# Mutations in a nanobody against the 3-isopropylmalate dehydratase small subunit

Our target was the small subunit of 3-isopropylmalate dehydratase from Cereibacter sphaeroides.

Target sequence: MQEFTKVTGVAAPMPLVNIDTDMIIPKQFLKTIQRSGLGKNLFDEMRYNPDGSEIPEFVLNQPAYRDAQIIVAGDNFGCGSSREHAPWALLDFGIRCVISTSFADIFYNNCFKNGILPIVMPPEVVEVLMEDARRGANARMTVDLEAQTVTTSDGQSFPFQVDSFRRHCLMNGLDDIGLTLEKAASIDGFERDLATLRPWV

Starting nanobody, numbered sequentially along the chain: QVQLQESGGGLVQAGGSLRLSCAASGYTRGIYLMAWYRQAPGKEREFVAAIYRGGNTEYADSVKGRFTISRDNAKNTVYLQMNSLKPEDTAVYYCAARTVYRPDEFSYWGQGTQVTVSS

A model of the two together, with the target as the first chain:
């Protein structure tokens, strides 16, 4: 699994609340066990006409955002049914980071297991980042997991918090097997972190 | 483009019920949010209820507990179940849709269906 320390890339604005896992990856693509190639199915129902042609108005089909590595979105990103295929599709498309005011708990945890950084920011910060993302190809943000900052294209910097265990997993590229081996030594700490994080719904 | 067609309006006595339907046709894949608005004569159009693609709902305070919005995904149809109707609910009811392509505004509106609640 690819390590995450620092990502500089184009951020795509998705000013939508309640982007659910069915929007992210439609249910007909859940039959595959392969992660590679799922990126072409990311947001499939919104990206493609029935004949397979692209819908040019969808943000990820626009020239500026075709290679986006960051999504800036509204509340409750990743809600709906639990689907590990959702972070798989995001990662295979090239998305390394999603910035929102909130995430559904299961999706949030699945991101860390699959090498995607979900960043929780206050609403006023998300609004600033969303406006920066609207600059098109010039909307290059730097996400620094070591420093725990997001820096806009014009140099504004905003802090974020990630649990130290989750930060460790992403920085070292640990998957579910690696997490299980390390978890045996730190079970009490991990259970405490989950308990303090969970009650926000 | 998206076409929205409302149905189910009519005359009903106070305390009664009606169920409105809004069928979406045309280019429906990008619909993110469907909503009901209403407008009484001489008044501004006001929000009634909304349902997101994933099933989350919102209601105006004036209708909470009396109205229920729901969706049939197979039919691309949204319903508004209106119970305990009051004369104040008399209005033209409009269906509206917002898409992921223009997320800041409702781009599509139906023609409206009249609901009249008699006392």
């Amino acid at each position: 699994m690819q390590e995450f320390t620092k990502v500089t890339g184009v951020a795509a604005p998705m000013p939508l609340v309640n982007i659910d896992t069915d929007m992210i990856i439609p249910k007909q693509f859940l039959k595959t066990i392969q992660r590679s190639g799922l990126g072409k199915n990311l947001f499939d129902e919104m990206r493609y006409n029935p004949d397979g042609s692209e819908i040019p108005e969808f943000v990820l089909n626009q020239p500026a955002y075709r290679d986006a590595q960051i999504i800036v979105a509204g509340d409750n990103f990743g809600c709906g049914s639990s689907r590990e295929h959702a972070p798989w599709a995001l990662l295979d498309f090239g998305i390394r980071c999603v910035i929102s005011t909130s995430f559904a708990d299961i999706f949030y945890n699945n991101c860390f297991k699959n090498g995607i950084l979900p960043i929780v920011m206050p609403p006023e910060v998300v609004e600033v980042l969303m406006e920066d993302a609207r600059r098109g190809a010039n909307a290059r943000m730097t996400v620094d997991l070591e420093a725990q900052t997001v820096t806009t294209s014009d140099g504004q910097s905003f802090p974020f918090q990630v649990d130290s265990f989750r930060r460790h997993c992403l920085m070292n590229g640990l998957d579910d097997i690696g997490l299980t081996l390390e978890k045996a030594a730190s079970i009490d700490g991990f259970e405490r972190d989950l308990a303090t994080l969970r009650p926000w719904v | 483009q998206v076409q929205l067609q409302e149905s189910g309006g009519g005359l009903v006595q106070a305390g009664g019920s009606l169920r409105l339907s809004c069928a979406a046709s045309g280019y429906t894949r990008g619909i993110y949010l469907m909503a009901w608005y209403r407008q009484a004569p001489g008044k501004e159009r006001e929000f009634v209820a909304a349902i997101y693609r994933g099933g989350n709902t919102e209601y105006a305070d004036s209708v909470k507990g009396r109205f229920t919005i729901s969706r049939d995904n197979a039919k691309n149809t949204v319903y508004l179940q209106m119970n305990s109707l009051k004369p104040e609910d008399t209005a033209v009811y409009y269906c509206a849709a917002r898409t992921v392509y223009r997320p800041d505004e409702f781009s599509y509106w139906g023609q409206g269906t009249q609901v009249t609640v008699s006392s």

All the structures and binding effects that follow were predicted by computation, and none was measured.

1. The first mutant put tryptophan in place of the binder's Arg53, a CDR2 residue that lay against target Met23 and Met46 and formed a salt bridge with Glu45. It was predicted to bind slightly more avidly than the starting design, and became the running best. Tryptophan rested on the same residues, so its broad ring probably made up for the lost charge pair.

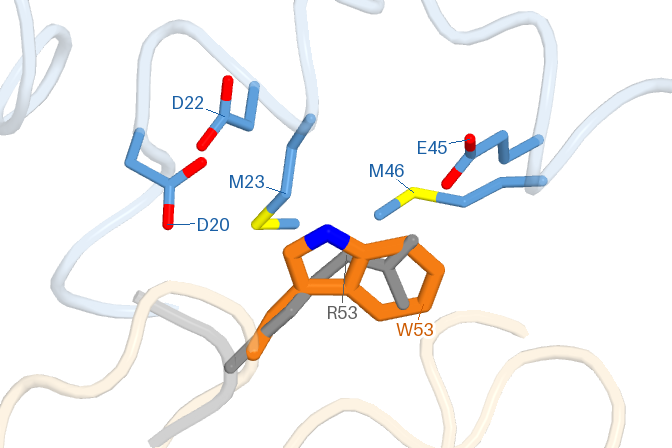
Tryptophan (orange) in place of Arg53 (gray), with target Asp20, Asp22, Met23, Glu45 and Met46 in blue. Each close-up shows one of several predicted models, with close polar atoms joined by dashes; the text follows the consensus of the predictions, so the two can differ.

2. Next came serine in place of Asn56, which hydrogen-bonded to target Asn18, and tryptophan in place of CDR3's Asp104, which paired with target Arg134. Predicted affinity roughly matched the running best, and neither mutation was kept. Trp104 covered target Pro13, Pro15 and Arg134, but Ser56 only grazed Asn18, and binder Tyr52 lost its packing there. A gain and a loss may have cancelled.

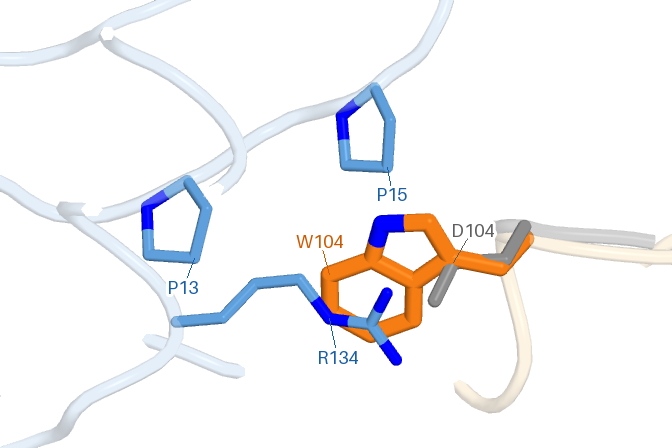
Tryptophan in place of Asp104, with target Pro13, Pro15 and Arg134.

3. Tryptophan in place of Asp104 returned, now with asparagine in place of Arg102, which had no lasting target contact. Bearing both, the binder was modelled to bind slightly more strongly, and became the running best. Trp104 lay across target Pro13, Pro15, Met130 and Arg134. Prolines and methionine plausibly suited an aromatic ring, although removing Arg102 may also have contributed.

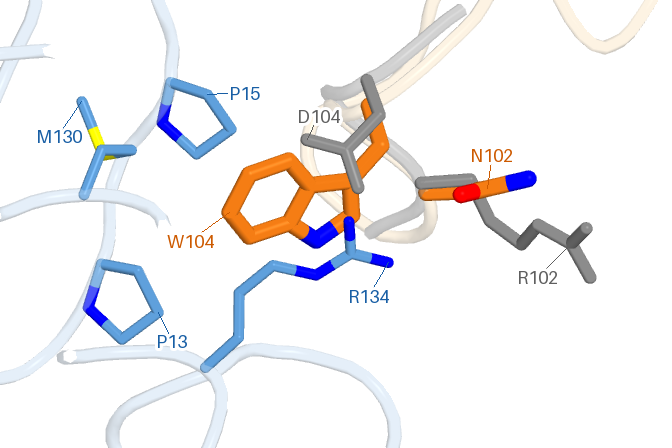
Tryptophan in place of Asp104 and asparagine in place of Arg102, with target Pro13, Pro15, Met130 and Arg134.

4. This mutant had aspartate in place of Trp104 on that patch, and serine in place of Arg98, which brushed target Pro15. It was expected to bind much as the running best did, and was set aside. Ser98 had no steady partner, and Asp104 skimmed target Leu197 and Pro199. The binder had docked differently, so the tie said little about the original patch.

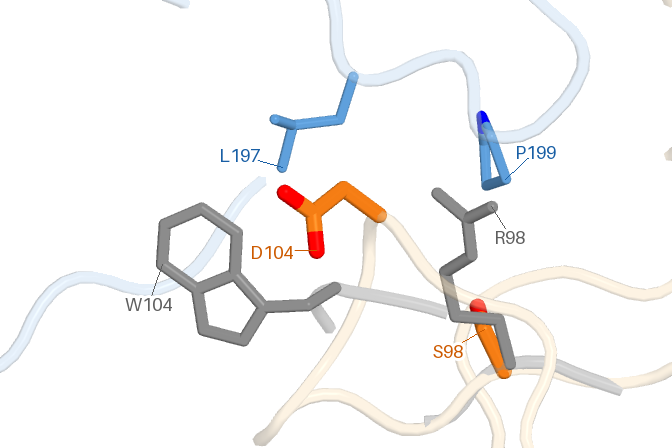
Aspartate in place of Trp104 and serine in place of Arg98, with target Leu197 and Pro199 and the old binder overlaid on the new pose.

5. Then came serine in place of Asn56, asparagine in place of Glu58 and glutamine in place of Arg98. Of the old residues, only Asn56 made a substantial contact, with target Asn18. Computed affinity stayed about level, and the running best stood. Ser56 hardly reached Asn18, and the other new residues made no stable contact. Fresh packing by binder Arg29 and Val100 perhaps offset the lost hydrogen bond.

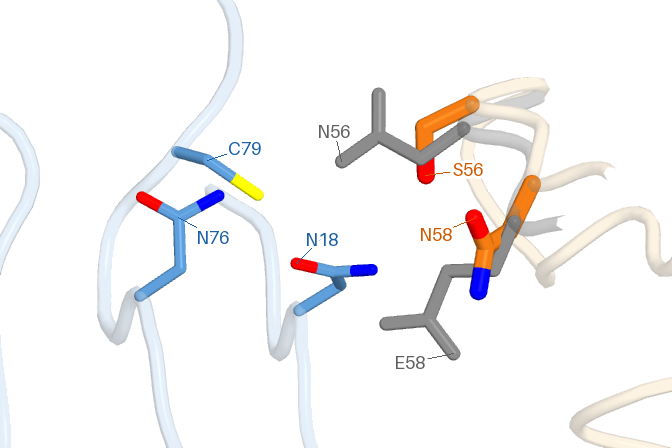
Serine in place of Asn56 and asparagine in place of Glu58, with target Asn18, Asn76 and Cys79.

6. Glutamine in place of Arg98, near target Pro15, was now paired with glycine in place of Ser107, which had no regular target partner. The binder's predicted strength was essentially unchanged, and the pair was dropped. Neither new residue engaged the target, which probably explained the tie, though binder Val100 regained target Leu16.

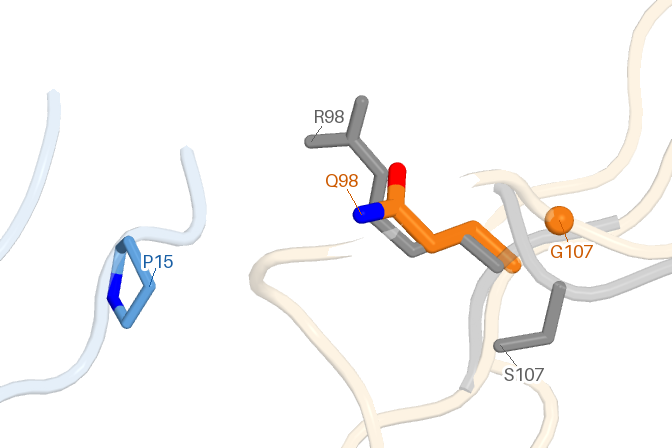
Glutamine in place of Arg98 and glycine in place of Ser107, with target Pro15.

7. The next mutation was tryptophan in place of Tyr101, which hydrogen-bonded to the backbone of target Met46 and leaned on Ile55, Glu57 and Phe58. This mutant was predicted to bind less avidly than the running best, and was discarded. Tryptophan kept those contacts, but binder Arg29 lost its hydrogen bonds to the backbone of target Glu45 and Tyr48. The larger ring may have nudged CDR1 aside.

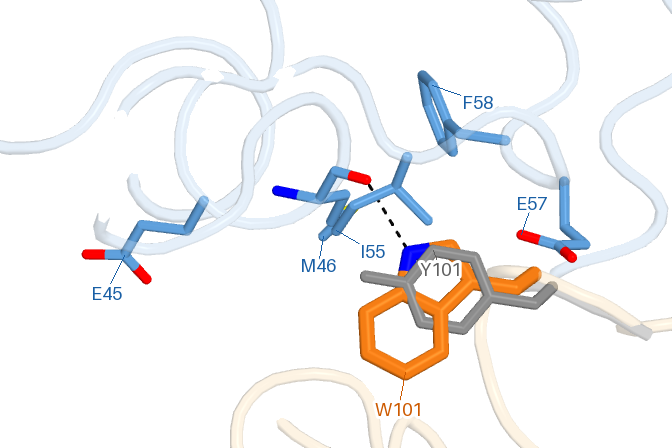
Tryptophan in place of Tyr101, with target Glu45, Met46, Ile55, Glu57 and Phe58.

8. Here we had alanine in place of Leu33, asparagine in place of Glu58 and glutamine in place of Arg98. Between them, the old residues offered just Arg98's light touch on target Pro15. Predicted affinity rose greatly, making this the running best. Gln98 hydrogen-bonded to Pro15's backbone, and Asn58 grazed target Val17 and Asn18. Binder Tyr32 gained packing on Val17 and hydrogen bonds to the backbone of target Asn18 and Ile19. Ala33 made no steady contact but may have given its neighbour room to settle, although no mutant tested it alone.

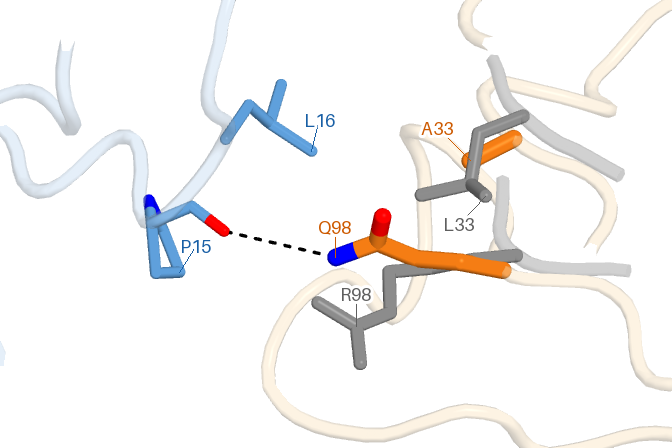
Glutamine in place of Arg98 and alanine in place of Leu33, with target Pro15 and Leu16.

9. Arginine then went back in place of Trp53, which by now spanned target Asp20, Asp22, Met23, Glu45 and Met46. The binder was modelled to bind about as strongly, and Trp53 stayed. Arginine lay along the methionines and restored the Glu45 salt bridge, suggesting that this partly acidic, partly greasy patch accepted either chemistry.

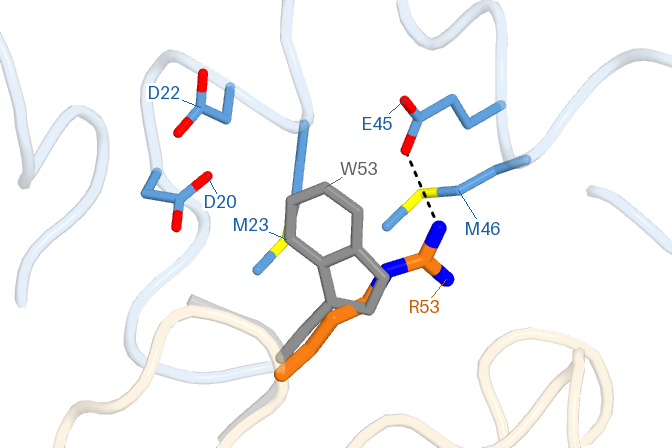
Arginine in place of Trp53, with target Asp20, Asp22, Met23, Glu45 and Met46.

10. Another mutant carried isoleucine in place of Trp104, the ring on target Pro13, Pro15, Met130 and Arg134. It was expected to bind far less avidly than the running best, and was not kept. Isoleucine found no lasting contact, and binder Tyr32 lost its recent gains. Hydrophobicity alone apparently could not replace the ring's reach.

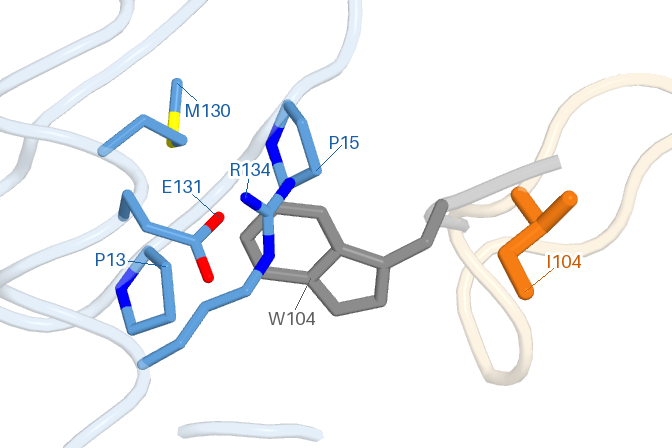
Isoleucine in place of Trp104, with target Pro13, Pro15, Met130, Glu131 and Arg134.

11. Back in CDR2, aspartate went in place of Tyr52, which sat against target Val17 and Asn18. Computed affinity fell sharply, so tyrosine remained. Aspartate hydrogen-bonded to Asn18 but gave up the packing, and binder Tyr32 lost the same contacts again. A short, charged side chain was probably a poor cover for valine.

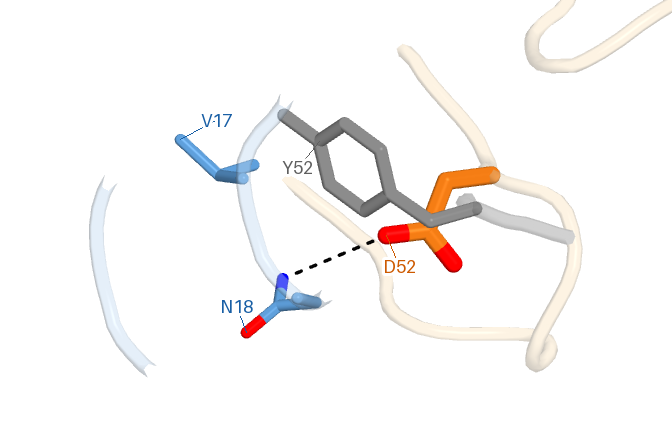
Aspartate in place of Tyr52, with target Val17 and Asn18.

12. Next were glutamate in place of Ala33, arginine in place of Trp53 and aspartate in place of Trp104. Alanine had no target partner, while the tryptophans covered the patches around target Met23 and Pro13. So altered, the binder was predicted to bind far less strongly, and the running best stood. Arg53 and Asp104 formed salt bridges with target Glu45 and Arg134, Glu33 found no partner, and binder Tyr32 again shed its added contacts. Since Arg53 alone had been tolerated, the cause likely lay at position 33, 104 or both.

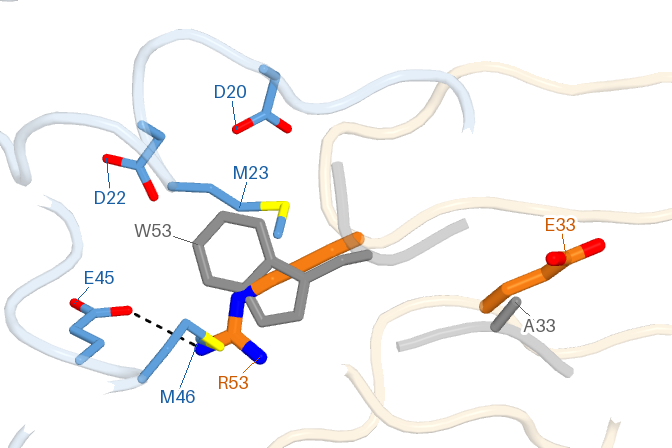
Arginine in place of Trp53 and glutamate in place of Ala33, with target Asp20, Asp22, Met23, Glu45 and Met46.

13. This mutant combined lysine in place of Tyr52 with tyrosine in place of both Pro103 and Trp104. The old residues had together covered target Pro13, Pro15 through Asn18, Met130 and Arg134. It was predicted to bind far less avidly than the running best, and was dropped. It could not be placed reliably on the target, so contacts offered no explanation.

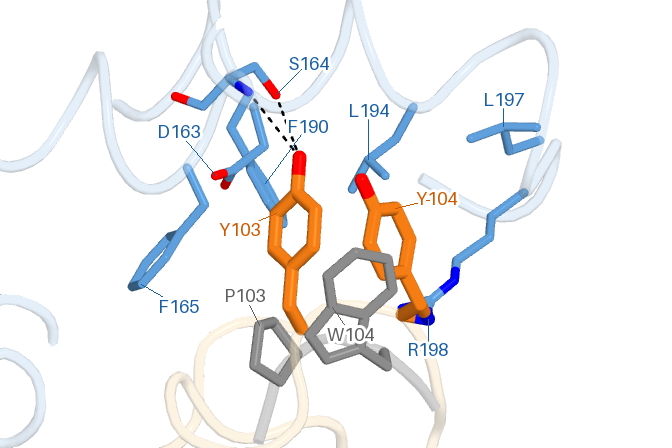
Tyrosine in place of Pro103 and Trp104, with target Asp163, Phe165, Phe190, Leu194 and Arg198 and the old binder overlaid on the new pose.

14. Leucine then went in place of Pro103, which nestled against target Pro15 and Leu16. Modelled affinity decreased relative to the running best, and proline stayed. Leucine kept those contacts and added target Val59, yet binder Tyr32's newer contacts vanished. Proline's rigidity may have mattered more than extra surface.

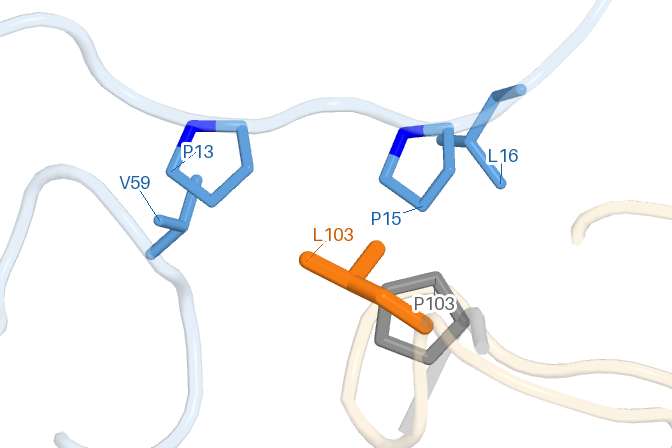
Leucine in place of Pro103, with target Pro13, Pro15, Leu16 and Val59.

15. Then came glutamate in place of Asn58, which grazed target Val17 and Asn18; proline in place of Val100, which touched target Met23, Met46 and Phe58; and aspartate in place of Trp104, on the target's Pro13 patch. Bearing these, the binder was expected to bind far less strongly, and none was kept. Glu58 hydrogen-bonded to target Asn18 and Asp104 paired with Arg134, but Pro100 missed Met23, and binder Tyr32 and Trp53 lost some packing. The polar gains seemingly could not repay the lost packing, though no single mutation could be blamed.

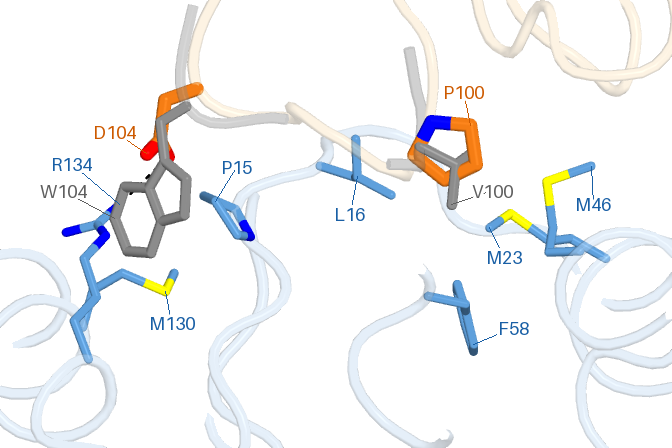
Aspartate in place of Trp104 and proline in place of Val100, with target Pro15, Leu16, Met23, Met46, Phe58, Met130 and Arg134.

The overall best was the eighth mutant, carrying Ala33, Trp53, Asn58, Gln98, Asn102 and Trp104. It was predicted to bind far more strongly than the start, with a confidently modelled interface.

Final sequence: QVQLQESGGGLVQAGGSLRLSCAASGYTRGIYAMAWYRQAPGKEREFVAAIYWGGNTNYADSVKGRFTISRDNAKNTVYLQMNSLKPEDTAVYYCAAQTVYNPWEFSYWGQGTQVTVSS

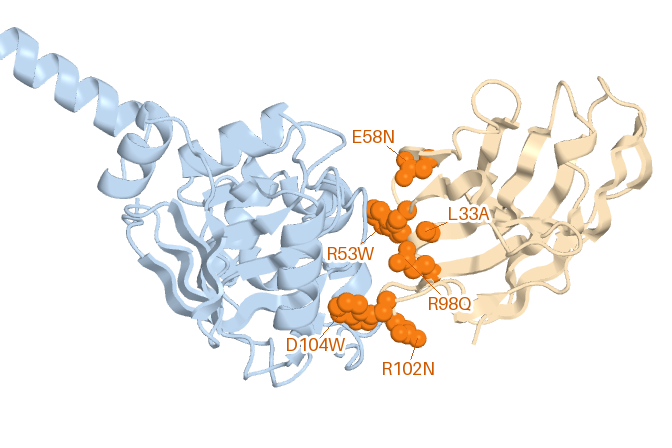
The final complex, with the target pale blue, the binder pale orange and the mutated side chains as orange spheres.

So what did this target want? The predictions favored a close fit along its loop from Pro15 to Ile19. There the binder offered backbone hydrogen bonds through Tyr32 and Gln98, an aromatic ring at 52, a polar contact through Asn56 and a rigid proline at 103. The fullest hold on that loop appeared when a small residue at 33 accompanied Asn58 and Gln98.

Around it, they favored tryptophan at binder position 104 for the target's proline and methionine patch, and tryptophan or arginine at 53. Binder Val100 and Tyr101 covered target Met46 and Phe58, while binder Arg29 held the nearby backbone. The predictions argued against aspartate at 52, tryptophan at 101, leucine at 103 and isoleucine at 104, and against gaining a local contact at the expense of binder Tyr32's grip on the loop.